The target is a cupin type-1 domain-containing protein from Bacillaceae.

Target sequence: MGNPDITMYYFEQNRYIPNHPYLPALHYKRAMENKEDEMEKVFQQNNWKNTWSGGVFSYHHYHSNTHEVLGVKTGSALLQIGGEGGSKLIVKSGDVLLLPAGTGHKKLSASPEFEVIGAYPNGEDYNIKTDVEKDLDGVQEEIESAFFPAADPVYGEDGPLSKMWRQK

Starting binder sequence: MSKLQKILDKIFKKMSKEELIEILRELLRLIMPEDETEFHIEDAKEMSKEEVITILLAVTEYIRREFP

Predicted complex (target, then binder):
Amino acid sequence: MGNPDITMYYFEQNRYIPNHPYLPALHYKRAMENKEDEMEKVFQQNNWKNTWSGGVFSYHHYHSNTHEVLGVKTGSALLQIGGEGGSKLIVKSGDVLLLPAGTGHKKLSASPEFEVIGAYPNGEDYNIKTDVEKDLDGVQEEIESAFFPAADPVYGEDGPLSKMWRQK
Amino acid sequence: MSKLQKILDKIFKKMSKEELIEILRELLRLIMPEDETEFHIEDAKEMSKEEVITILLAVTEYIRREFP
């Protein structure tokens, strides 16, 4: 496992999708390629818990009370992160996407077999918010209070997350 | 899969990986800037042909809906 291939995405607030004020979303390319069946176990071992498998919603949403990791178990998708007009990115099986609290995300399209494993630091229950209420009152405080992970969901305590995410 | 995706899958399987990557480049240019396009294309060169086909099916479906 050489150096991980990670792309960082920084977003400002995008209308009523808050995004995270300073933590980047992280796309770990091929981080679990050929280990997709181990994703749930690896995330849980690194204290990213409350796991599920399924799809990504086809409307913009965010979680204001927790960070999220999505591991692509099968298939490929075109996702949009950061709200409408935000970055479009291709994900495929073996990729891992780390979304700070507040980060808007939406599935634009996917292959029919597209499936992700989702998990949350410390197993936090996640909320689901959209731009429908057109109200961000209190949301910034929730985002700033999200449980900060001690370990990278893929690489553990000594992984790249500690370098790329810093608590303020 | 949709009927269109099944047809495209059969067509793509008959093409070389190099041809498929060129199609992907042209399609990505319609939906993202040139530097982001080339970033994804360099990644695709390291993928299997089957993985490139899977990506093409997702991208063509998005374009079909956005550009009727």

All structures and binding outcomes described here are computed predictions rather than measurements.

## Step 1: T54R

The swap T54R replaces a threonine in binder helix 4 that grazes target S76, S111 and E113. Predicted binding stays level. R54 forms a salt bridge with target E113, but this peripheral charge pair apparently adds little, and the starting design remains the parent sequence.

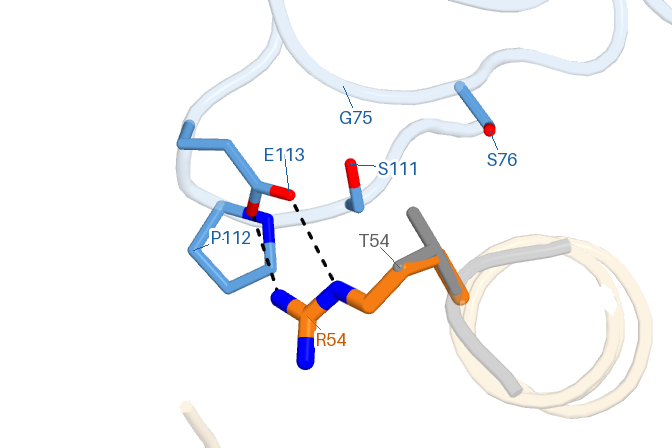
T54R near target S76, S111 and E113, with the old side chain gray, the new one orange and target residues blue. Each close-up shows one of several predicted models, with close polar atoms joined by dashes; the discussion ignores those that don't recur across predictions.

## Step 2: E51H and T54N

Binder E51, also in helix 4, forms a salt bridge with target K92 near the like-charged target E33. The variant combining E51H with T54N is predicted to bind less favorably than the parent sequence. H51 and N54 hydrogen-bond to target S93 and E113, respectively, which may not compensate for the lost salt bridge.

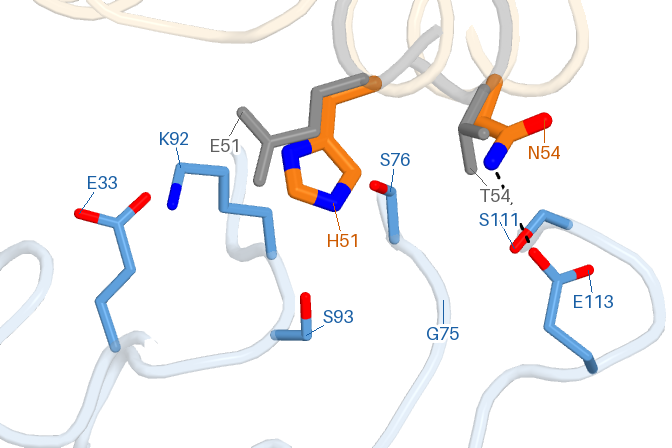
E51H and T54N near target K92, S93, S111 and E113.

## Step 3: E51D and T54I

The same two positions now receive E51D and T54I. The model suggests that affinity remains where it was. D51 preserves the bridge to target K92, and I54 rests against target G75 and S76, while binder I31 loses target L78. Retaining the negative charge plausibly helps make this pair tolerable.

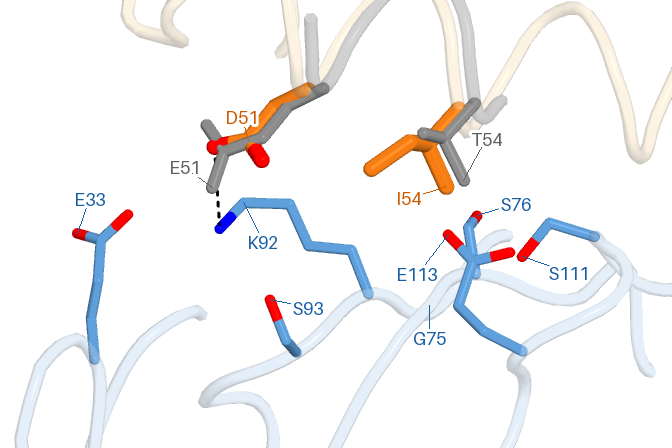
E51D and T54I near target E33, G75, S76 and K92.

## Step 4: E46D

E46D shortens a helix 3 side chain that only brushes target R30. The variant is predicted to bind no differently. D46 is just as marginal a contact, so there is probably little to gain or lose.

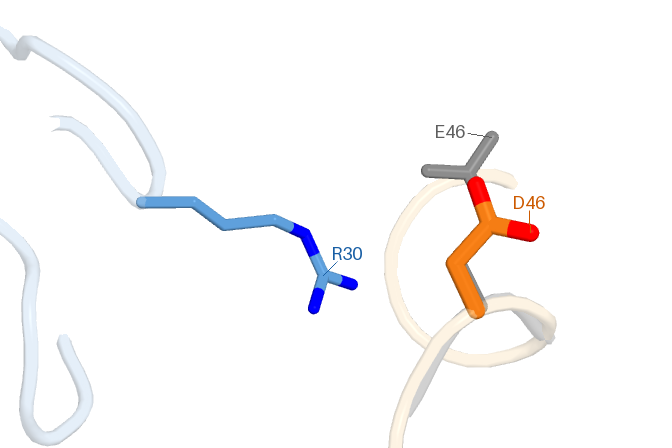
E46D beside target R30.

## Step 5: F39D

F39D puts a carboxylate in place of a helix 3 aromatic ring that lies against target K29. Predicted binding rises, and the variant becomes the parent sequence. D39 forms a salt bridge with K29, binder D43 switches from target R30 to the same lysine, and binder H40 gains a hydrogen bond to the backbone of target I90. The lysine appears better served by acidic partners than by a nonpolar ring.

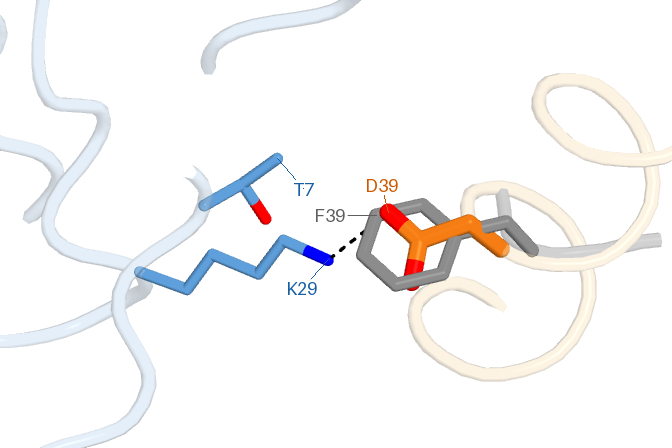
F39D near target T7 and K29.

## Step 6: H40Q

H40Q alters the neighboring histidine, which contacts target L89 and I90 besides making that hydrogen bond. In simulations of the complex, the variant is predicted to bind less favorably than the parent sequence. Q40 retains both interactions with I90 but loses L89, and the bridge from binder D39 to target K29 disappears. The flat ring may provide packing that holds helix 3 in position.

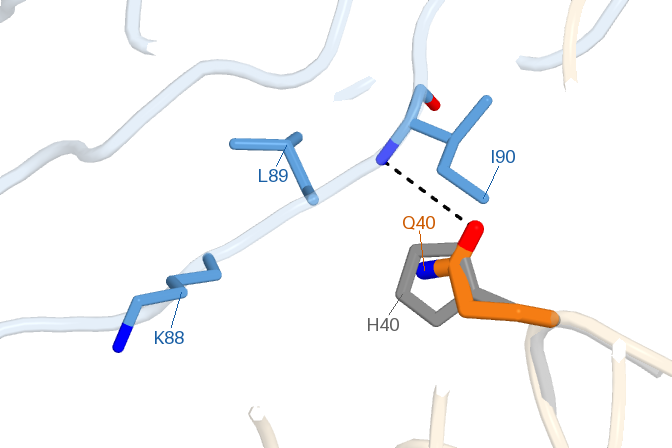
H40Q near target K88, L89 and I90.

## Step 7: I31V and Y62F

I31V shortens a helix 2 residue touching target L78 and K88, while Y62F removes the hydroxyl from a helix 4 residue touching those two and target L108. The model suggests much lower affinity than before. V31 keeps only its backbone hydrogen bond to K88, whereas F62 retains all three neighbors. Lost packing at binder position 31 is a plausible cause, although the two swaps are not separated.

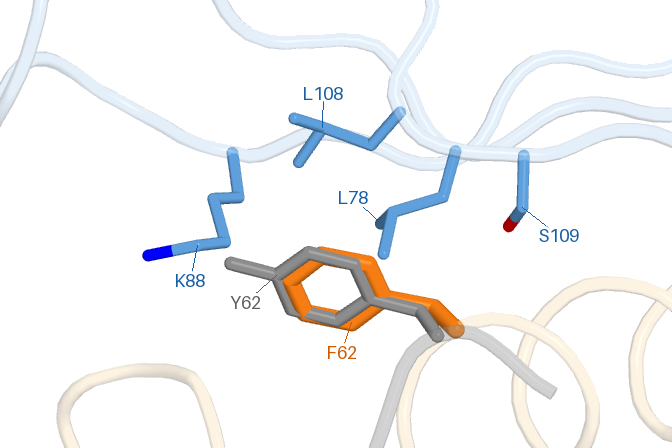
Y62F near target L78, K88 and L108.

## Step 8: M32Y and I55R

M32Y changes a binder loop residue resting on target K88, and I55R changes a helix 4 residue against target I90. The variant is expected to bind far worse. It cannot be placed reliably on the target, so its contacts are unknown. A charge beside the nonpolar I90 could be costly, as could the bulky tyrosine.

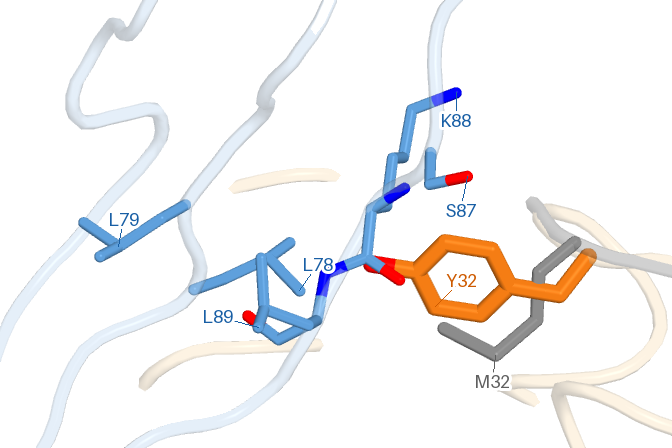
M32Y, laid onto the earlier design's pose, near target L78, S87, K88 and L89.

## Step 9: D9E

D9E lengthens a helix 1 residue that has no persistent contact with the target. Computed binding stays level. Binder A58 picks up contact with target S109, but E9 remains outside the interface, which probably explains the neutral result.

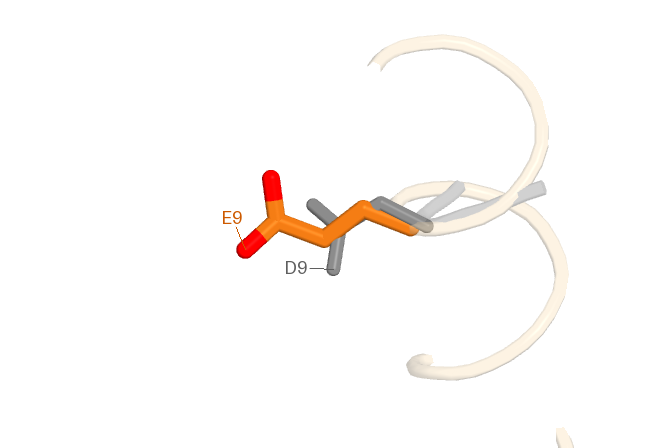
D9E, with no target residue close enough to be drawn.

## Step 10: I31Q and E51Y

I31Q replaces the isoleucine against target L78 and K88, and E51Y replaces the acid paired with target K92. The variant is predicted to bind far less favorably than the parent sequence. No dependable bound arrangement emerges, perhaps because a hydrophobic contact and a charge pair are removed together.

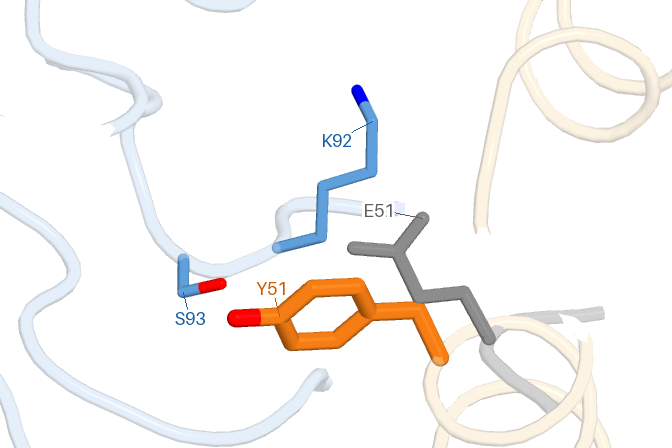
E51Y near target K92 and S93.

## Step 11: L4F and A58I

L4F alters a helix 1 residue without a stable target partner. A58I enlarges a helix 4 alanine that touches target A110 and makes a backbone hydrogen bond to target S109. The model puts affinity much higher than before, and both swaps enter the parent sequence.

F4 remains unengaged, while I58 keeps the hydrogen bond and spans target S76, A77, L78, S109, A110 and S111. It seems to fill space between two target strands, outweighing the loss of binder R65's hydrogen bond to the backbone of target L108.

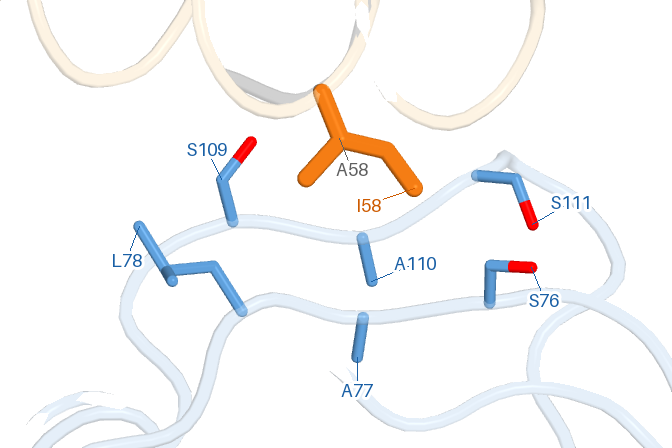
A58I among target S76 to L78 and S109 to S111.

## Step 12: I58A

I58A removes the isoleucine spanning those six target residues while leaving binder F4 in place. Predicted binding drops sharply. A58 again reaches only target S109 and A110, and recovery of the binder's R65 hydrogen bond does not make up the difference. This reversal ties the preceding gain to A58I.

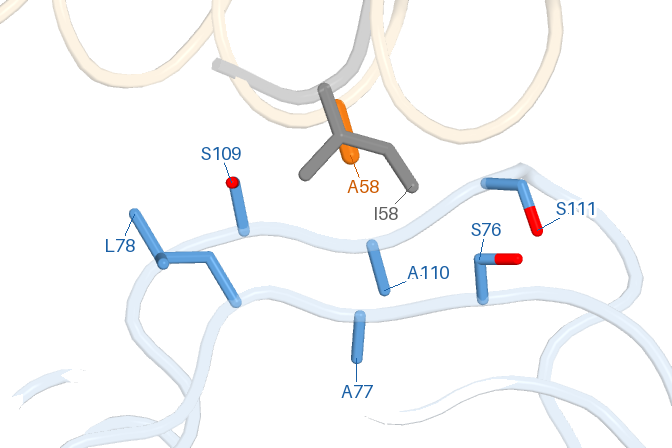
I58A among target S76 to L78 and S109 to S111.

## Step 13: I58V

I58V trims the same isoleucine by a single carbon. The variant is expected to bind about as favorably as the parent sequence, which keeps I58. V58 reaches all six target residues, and binder R65 regains its hydrogen bond. Either β-branched hydrophobic side chain appears large enough for the site.

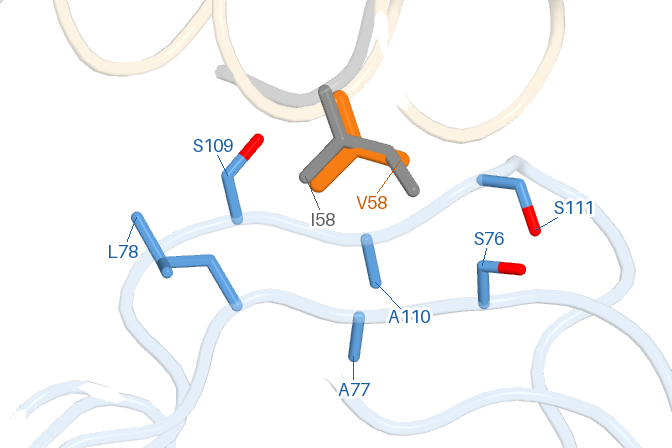
I58V among target S76 to L78 and S109 to S111.

## Step 14: M32Y

M32Y, this time alone, replaces the loop methionine against target K88. The variant is predicted to bind worse. Y32 keeps that contact and adds a hydrogen bond to the K88 backbone, but binder L28 and I31 lose their packing against target I90, L78 and K88. The rigid ring may displace helix 2 where the flexible methionine does not.

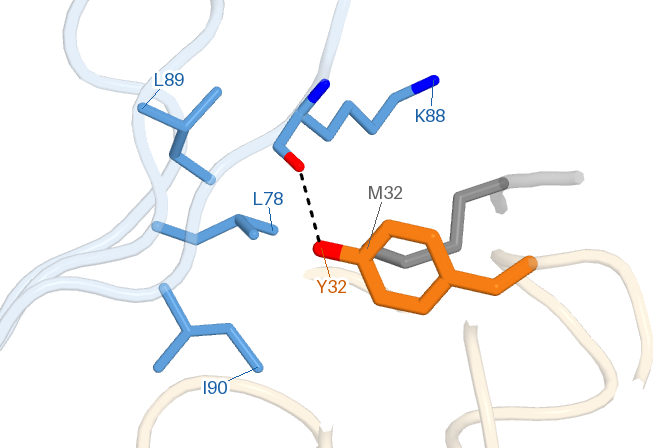
M32Y near target L78, K88 and I90.

## Step 15: H40I and Y62E

H40I replaces the histidine on target L89 and I90, and Y62E replaces the tyrosine on target L78, K88 and L108. The model suggests lower affinity than before. Binder I40 loses L89 and the hydrogen bond to I90, E62 loses K88, and helix 2 sheds packing contacts. New contacts from binder E36 to target S87 and K88 seem insufficient compensation, and either swap may contribute to the decline.

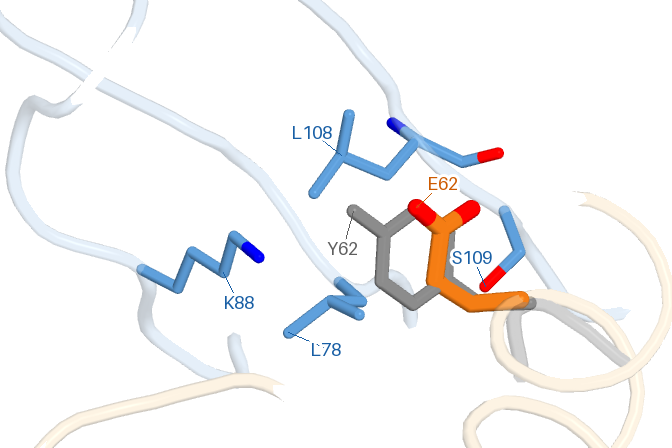
Y62E near target L78, K88 and L108.

## Step 16: H40Y and D43E

H40Y enlarges the same histidine, and D43E lengthens a helix 3 acid paired with target K29 near target D5. The variant is expected to bind worse. E43 bridges to both target K29 and R30, but binder D39 loses its salt bridge, and Y40 touches only target I90, without the hydrogen bond. Histidine's particular fit may again be missed, though the effect of D43E is not isolated.

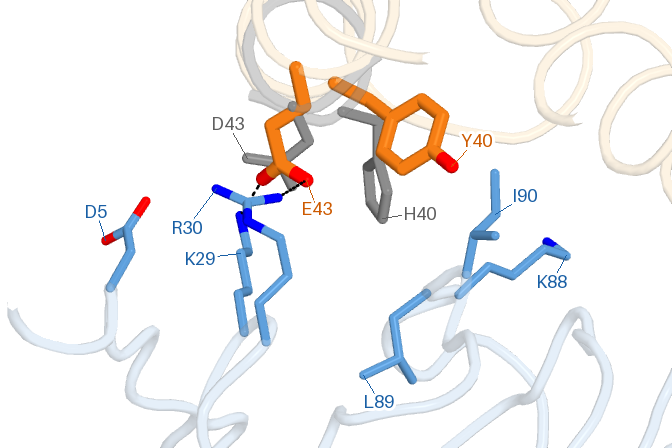
H40Y and D43E near target D5, K29, R30, L89 and I90.

## Step 17: I31Q

I31Q, now alone, introduces an amide where isoleucine meets target L78 and K88. Predicted binding drops. Q31 hydrogen-bonds to K88 but gives up the packing against both residues. The leucine and the lysine's aliphatic stem probably suit a nonpolar partner better.

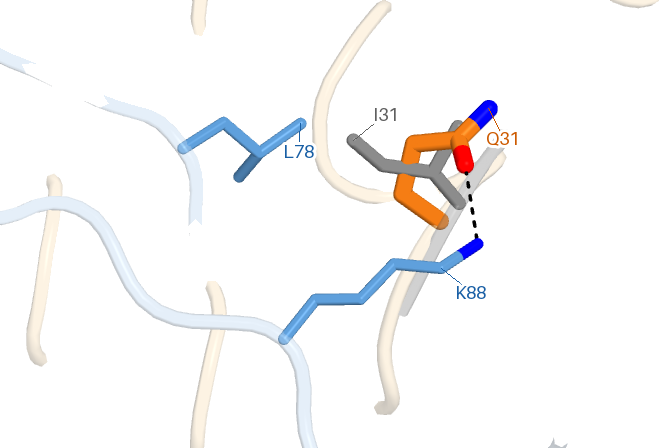
I31Q near target L78 and K88.

## Step 18: E51D

E51D by itself shortens the acid that pairs with target K92 near target E33. The variant is predicted to bind about as favorably as the parent sequence and is not adopted. D51 keeps the salt bridge and no longer lies close to E33, suggesting that charge matters more than length here.

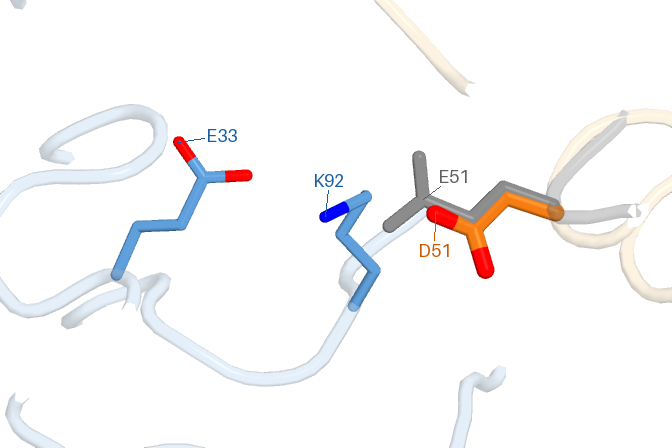
E51D near target E33 and K92.

## The resulting design

The best design carries L4F, F39D and A58I. It is predicted to bind far better than the starting binder, with a confidently modelled interface.

Final binder sequence: MSKFQKILDKIFKKMSKEELIEILRELLRLIMPEDETEDHIEDAKEMSKEEVITILLIVTEYIRREFP

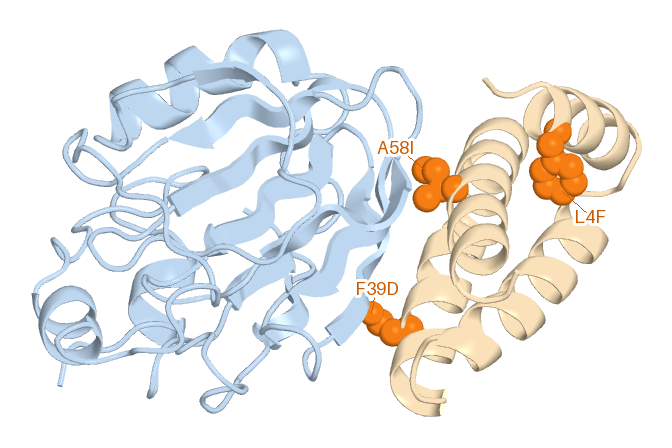
The final complex, with the target pale blue, the binder pale orange and side chains that differ from the start as orange spheres.

The predictions favor a binder that covers the target's strands with well-fitted side chains and meets the flanking lysines with acids. The clearest preference is for isoleucine or valine over alanine at binder position 58. Aspartate at position 39 suits target K29, alongside binder D43, and either acid at position 51 suits target K92. Histidine at 40, isoleucine at 31 and methionine at 32 are best retained. Binder L28 and I55 cover target I90, and Y62 covers target L78, K88 and L108, although none of these three binder residues is tested alone.

Swaps at binder positions 9, 46 and 54 show no predicted benefit. The predictions chiefly disfavor giving up close packing for an added hydrogen bond, as happens with glutamine at position 31 or tyrosine at position 32.